Side-chain swaps in a minibinder against an activator of Hsp90 ATPase 1 family protein

Target, an activator of Hsp90 ATPase 1 family protein: MNVTSEAKAADLGREIVLVRDIDAPRDVVFSLWTEPKHLLHWWGPHNCSAPSVSVDLREGGAWRHCILGPDGKEYWSRGTYLEISPPERLVFTFAWENEDGKPGHEMHVTIELEERGEGTHLLFRKRELPSDVEFKLQSGGWAEALEKVVAYAEAQAKGRNR

Starting binder: MEKLTPEDRKRIIRRIIQLLEWLRAAIQNADDDEDEEERRRRRRYIRRIIEEILEYIRMLLDNQ

Structure prediction before any mutation:
Amino acid sequence: MNVTSEAKAADLGREIVLVRDIDAPRDVVFSLWTEPKHLLHWWGPHNCSAPSVSVDLREGGAWRHCILGPDGKEYWSRGTYLEISPPERLVFTFAWENEDGKPGHEMHVTIELEERGEGTHLLFRKRELPSDVEFKLQSGGWAEALEKVVAYAEAQAKGRNR
Amino acid sequence: MEKLTPEDRKRIIRRIIQLLEWLRAAIQNADDDEDEEERRRRRRYIRRIIEEILEYIRMLLDNQ
């Protein structure tokens, strides 16, 4: 039992909570969230690609990434880094862009990485989901993206240990 | 069990449309598969899209 997905309706908004155990050290896992070369490999749900990512990795720095669906449509998101504490914690804001390119409803993402033996226990939290429907839809997408993160992290770790 | 708002219903319908477009793309790209493992992955993906669409349609029907 290595995948959990919990829905939480709170007074302050809905929160997605996903947990993964990863057979890779925290510095490897952390790099997947912060380095463009890695983000290009995993950002987005299954069968989507990430043709453009942009990272200004500092507190107050901006990020902006593209998800390309198999239908050829682009889905843009962006935000600001609020806390960067390698190798254990990353906090950033998240908004989908509307069709006019302006950010929509703002959410907060927290990534926490805890040592678990030689591996990593990853906690993903995304809060302020604007509706139960958005909670359901985005939970699904993030569960799929985290499957990519796990697979890619474990592959990176094996290459490093050679 | 909360009732869907009109905006919730529109969002679900937009997701269904998106999934139908992704399904069409997956079917159209099947001839590009190079081996049996790729074909099996595509079939699993198609099944998952269909199951997700059905789930959302049931949500719309159950929450009228």

Nothing was measured in a laboratory: every structure and every effect on binding was a computer prediction.

Design 1. Here, swapping isoleucine 12 and arginine 15 to lysine lowered predicted binding sharply against the reference, the best design so far, which was still the starting binder. On the binder's first helix, Ile12 had rested against the target's Val133 and Arg15 against its Leu137. The variant could not be placed reliably, perhaps because a charged lysine was a poor substitute for isoleucine beside a hydrophobic valine.

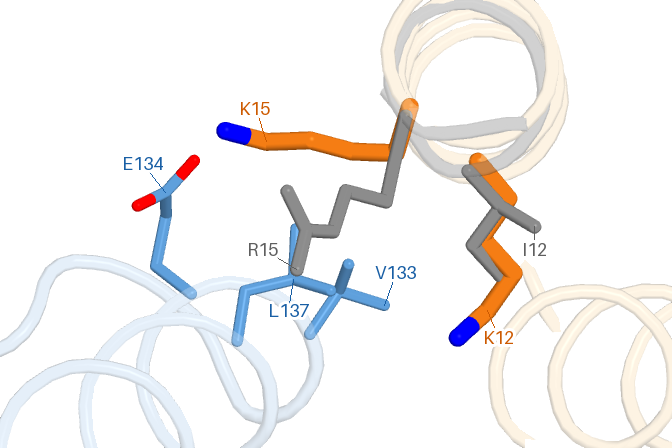
Isoleucine 12 and arginine 15 to lysine, overlaid on the earlier pose by target Val133, Glu134 and Leu137, with old side chains gray, new ones orange and target residues blue. Here and below, any dashes link polar atoms that lie close in one sampled model; the text follows the consensus of the predictions, so the two can differ.

Design 2. Swapping glutamate 38 to threonine and arginine 39 to lysine probably made no difference to binding, according to the prediction. Neither position, on the binder's second helix, kept in touch with the target before or after. The binder's Met1 picked up a contact with the target's Lys136, without evident benefit.

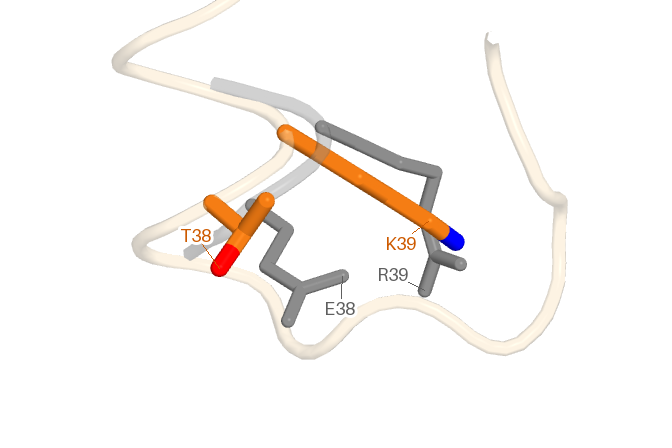
Glutamate 38 to threonine and arginine 39 to lysine, with no target residue near enough to draw.

Design 3. After swapping glutamate 55 to serine and methionine 59 to phenylalanine, the binder was predicted to hold the target more loosely than the reference did. Both second-helix residues had engaged the target's Lys136, Glu55 through a salt bridge and Met59 through packing. Neither the short, neutral serine nor the rigid phenylalanine kept hold of it, which likely explained the loss.

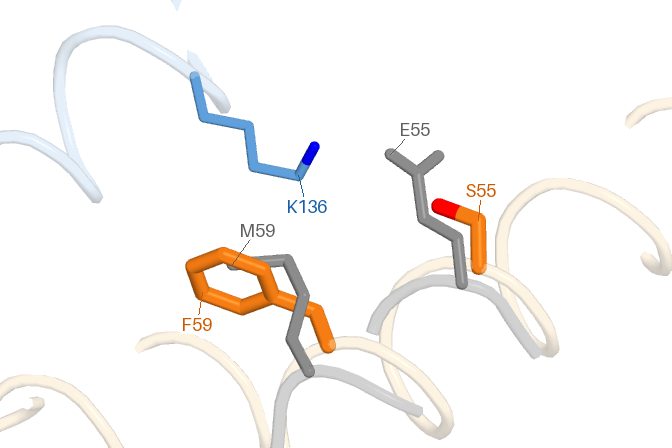
Glutamate 55 to serine and methionine 59 to phenylalanine, by target Lys136.

Design 4. Here, swapping glutamate 21 to arginine and tryptophan 22 to tyrosine greatly lowered predicted binding. The binder's Glu21 had formed a salt bridge with the target's Lys73, while sitting near the like charge of its Asp71. Trp22 had nestled against the target's Cys48, Gly69, Pro70 and Asp71, hydrogen bonding to the last. No dependable pose emerged, possibly because tyrosine's smaller ring could not reproduce that fit.

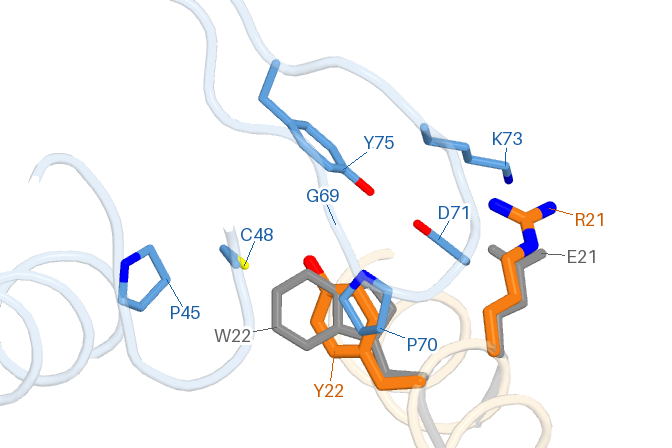
Glutamate 21 to arginine and tryptophan 22 to tyrosine, overlaid on the earlier pose near target Cys48, Pro70, Asp71 and Lys73.

Design 5. Swapping arginine 11 to histidine and glutamate 55 to aspartate probably impaired binding severely in the model. The binder's Arg11 had lain along the target's Val133, Glu134 and Leu137, forming a salt bridge with Glu134, while Glu55 paired with its Lys136. The variant's position was uncertain, but shorter side chains, with histidine also mostly uncharged, plausibly endangered both bridges.

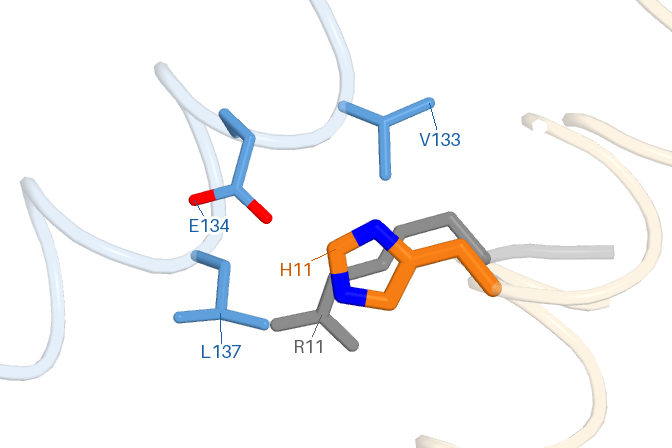
Arginine 11 to histidine, by target Val133, Glu134 and Leu137.

Design 6. After swapping alanine 25 to valine and tyrosine 45 to tryptophan, the binder was predicted to hold on more tightly than the reference did. Val25, on the first helix, kept alanine's contact with the target's Pro70. Trp45, on the second, kept tyrosine's packing against the target's Asn47, added a hydrogen bond to it and reached Pro70 too. Fuller cover of these loops may have outweighed the packing lost between binder Arg11 and target Glu134, and binder Trp22 and target Gly69. Both swaps entered the new reference.

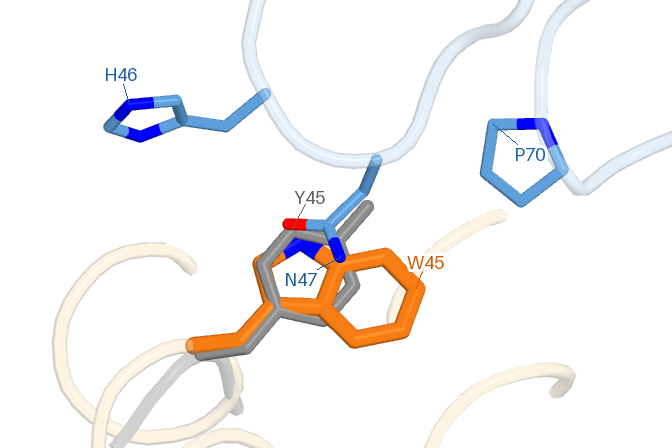
Tyrosine 45 to tryptophan, by target His46, Asn47 and Pro70.

Design 7. Here, swapping arginines 11 and 15 to lysine lowered predicted binding. Lys15 still leaned on the target's Leu137. Lys11 preserved the salt bridge to the target's Glu134 but lost arginine's packing on Val133 and Leu137, suggesting that charge alone was not enough. The binder's Glu52 also came near the target's Glu144, a possible source of repulsion.

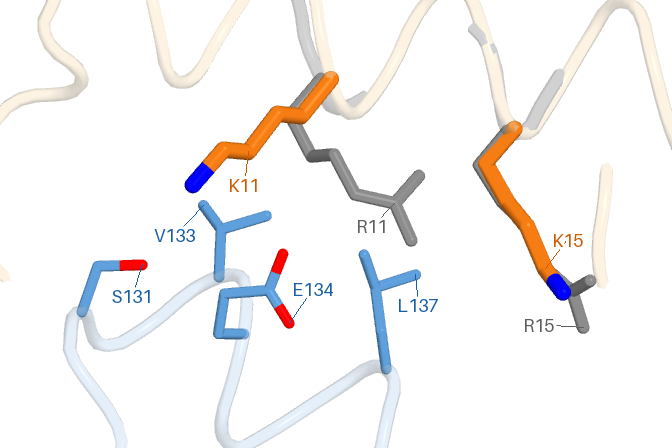
Arginines 11 and 15 to lysine, by target Val133, Glu134 and Leu137.

Design 8. Swapping glutamine 18 to tryptophan and methionine 59 to valine probably impaired binding badly, going by the prediction. The binder's Gln18 had hydrogen bonded to the target's Tyr75, and Met59 had rested on its Lys136. The model found no convincing placement. Tryptophan may have crowded a polar site, valine may have fallen short of the lysine, or both.

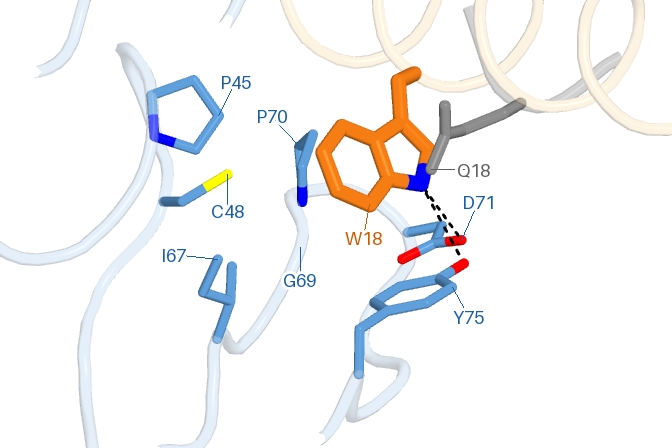
Glutamine 18 to tryptophan, near target Pro70, Asp71 and Tyr75.

Design 9. After swapping aspartate 8 to methionine and tyrosine 56 to isoleucine, the binder was predicted to hold on far more loosely than the reference did. Asp8 had sat against the target's Val133, whereas Met8 only grazed its Pro130 and Ser131. Position 56, on the second helix, traded the target's Lys136 for Val133 while keeping Leu137. The binder's Arg11 lost both Val133 and its bridge to Glu134. New contacts, including a salt bridge from binder Arg48 to target Glu144, apparently did not compensate.

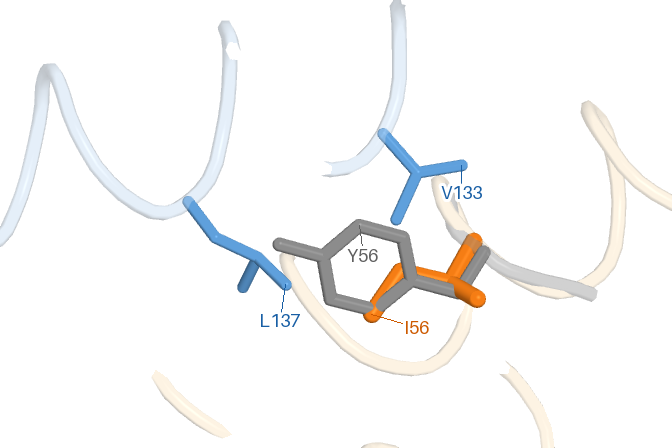
Tyrosine 56 to isoleucine, by target Val133 and Leu137, with the old binder overlaid on the new pose.

Design 10. Here, swapping glutamate 21 to arginine and tyrosine 56 to leucine raised predicted binding. In the reference, Glu21 had only brushed the target's Asp71. Arg21 packed against it, plausibly helped by its opposite charge, and the binder's Val25 reached Asp71 as well. Leu56 scarcely met the target's Leu137, where tyrosine had covered both Lys136 and Leu137, so contacts did not explain any benefit from leucine. Both swaps were carried forward in the new reference. Arg21 had also appeared in design 4, which pointed to the loss of Trp22 as the likelier problem there.

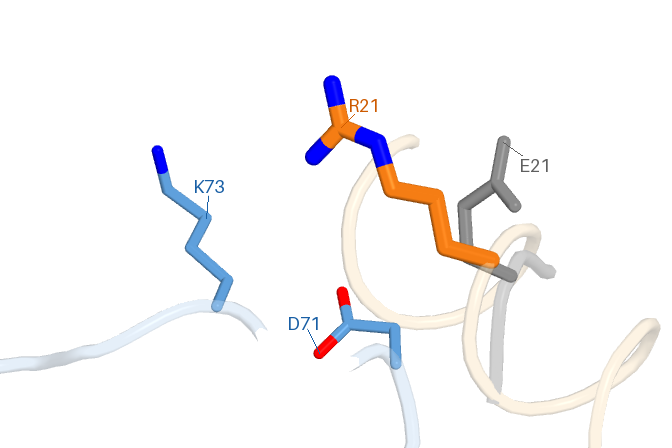
Glutamate 21 to arginine, by target Asp71 and Lys73.

Design 11. Swapping arginine 21 to lysine and tryptophan 22 to methionine probably impaired binding greatly in the model. Lys21 let go of the target's Asp71, and Met22 touched its His46 in place of Cys48, Pro70 and Asp71. The binder shifted, forming salt bridges to the target's Glu144 and Glu147 but losing contacts with its Val133, Tyr75 and Pro70. This again suggested that Trp22 anchored the pose.

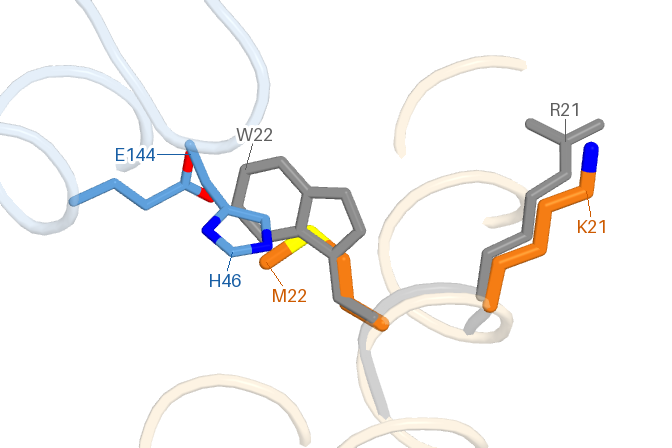
Arginine 21 to lysine and tryptophan 22 to methionine, by target His46 and Glu144, with the old binder overlaid on the new pose.

Design 12. After swapping arginine 42 to aspartate and leucine 54 to glutamate, the binder was predicted to hold on about as tightly as the reference did. These second-helix positions had no lasting target contact in either form, which probably explained why added negative charge was tolerated. The binder's Val25 slipped off the target's Asp71 at no clear cost.

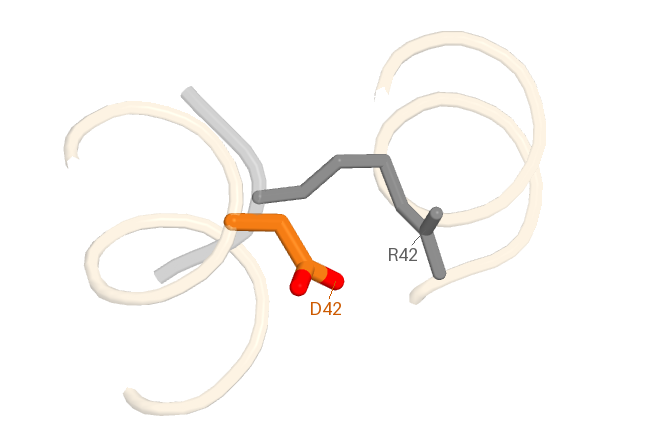
Arginine 42 to aspartate, with no target residue near enough to draw.

Design 13. Here, swapping leucine 4 to tyrosine and aspartate 8 to glutamate kept predicted binding steady. Tyr4, in the binder's opening loop, settled on the target's Val133, which leucine had only skimmed. Glu8 kept Val133, reached the target's Ser131 and hydrogen bonded to the backbone of its Asp132. The extra contacts brought no clear gain, and the reference stayed unchanged.

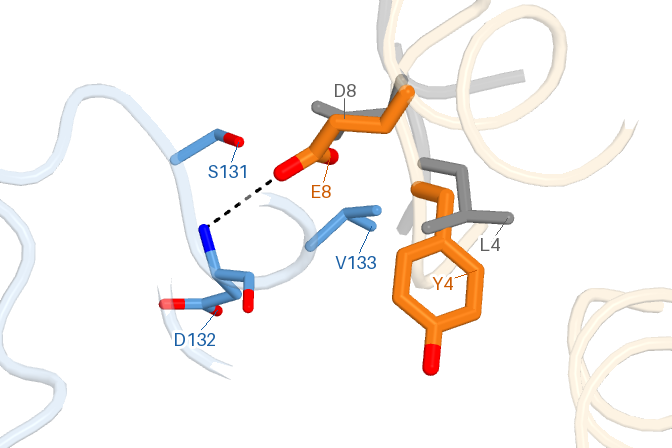
Leucine 4 to tyrosine and aspartate 8 to glutamate, by target Ser131, Asp132 and Val133.

Design 14. Swapping leucine 4 to lysine and isoleucine 12 to tyrosine probably impaired binding severely, by the model's estimate. Leu4 had lightly touched the target's Val133 and Ile12 had packed against it, but the variant had no trustworthy pose. Together with design 1, this hinted that position 12 needed a compact hydrophobic side chain, although neither design changed it alone.

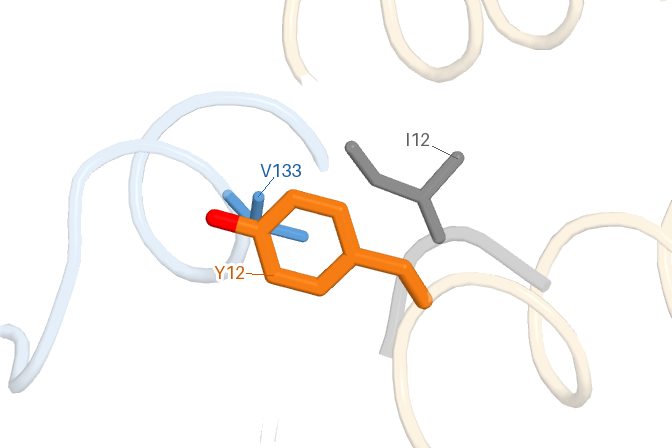
Isoleucine 12 to tyrosine, by target Val133.

Design 15. After swapping tryptophan 45 to phenylalanine and glutamate 52 to glutamine, the binder was predicted to hold on more loosely than the reference did. Phe45 still met the target's Asn47 and Pro70, though with a smaller ring. Position 52 exchanged a faint contact with the target's Leu137 for one with its Glu144. The clearest loss was indirect, as the binder's Arg21 stopped packing on the target's Asp71, so the cause remained uncertain.

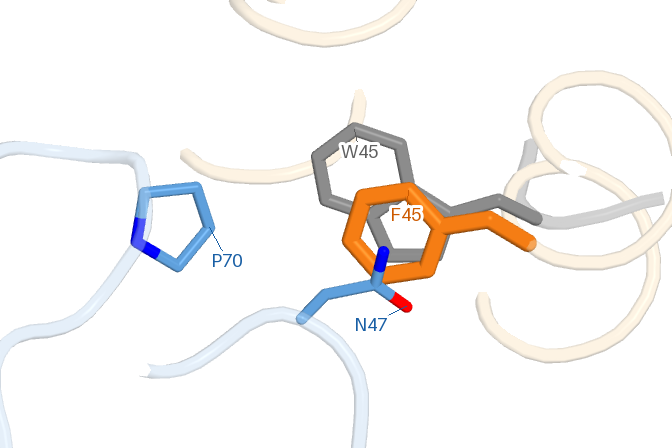
Tryptophan 45 to phenylalanine, by target Asn47 and Pro70.

Design 16. Here, swapping valine 25 to isoleucine and leucine 56 to phenylalanine lowered predicted binding. Phe56 regained packing on the target's Lys136 and Leu137. However, Ile25 kept only the target's Asp71 and lost its Pro70, and the binder's Arg21 also came off Asp71. The larger isoleucine may have disturbed the fit against that loop.

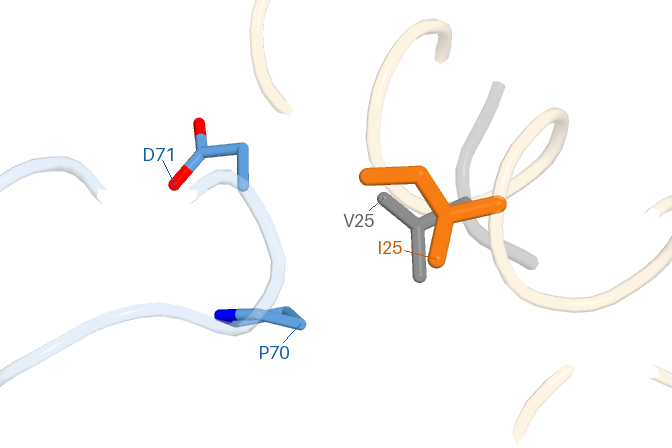
Valine 25 to isoleucine, by target Pro70 and Asp71.

The best overall was design 10, with a confidently modelled interface and far better predicted binding than the start. It carried glutamate 21 to arginine, alanine 25 to valine, tyrosine 45 to tryptophan and tyrosine 56 to leucine.

Final binder: MEKLTPEDRKRIIRRIIQLLRWLRVAIQNADDDEDEEERRRRRRWIRRIIEEILELIRMLLDNQ

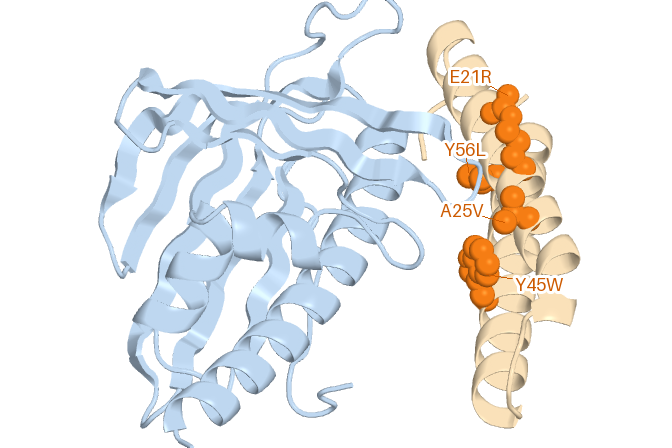
The final complex, with the target pale blue, the binder pale orange and side chains that differ from the start as orange spheres.

The predictions favored a binder that gripped two patches, although paired swaps left individual contributions uncertain. Against the target's loops, they favored tryptophan at binder position 22 for Cys48, Pro70 and Asp71, arginine at 21 for Asp71, a modest valine at 25 for Pro70, and a broad tryptophan at 45 for Asn47 and Pro70. Nearby, a polar glutamine at 18 hydrogen bonded to the target's Tyr75.

Against the target's helix, they favored aspartate or glutamate at binder position 8 and isoleucine at 12 for Val133, arginines at 11 and 15 for Glu134 and Leu137, and glutamate at 55 with a flexible methionine at 59 for Lys136. Leucine served at 56 despite little contact, while binder positions 38, 39, 42 and 54 tolerated change. The predictions argued against replacing the binder's Trp22, putting charge or a large ring at 12, shortening the salt-bridging side chains at 11 and 55, or adding contacts at the expense of those already holding either patch.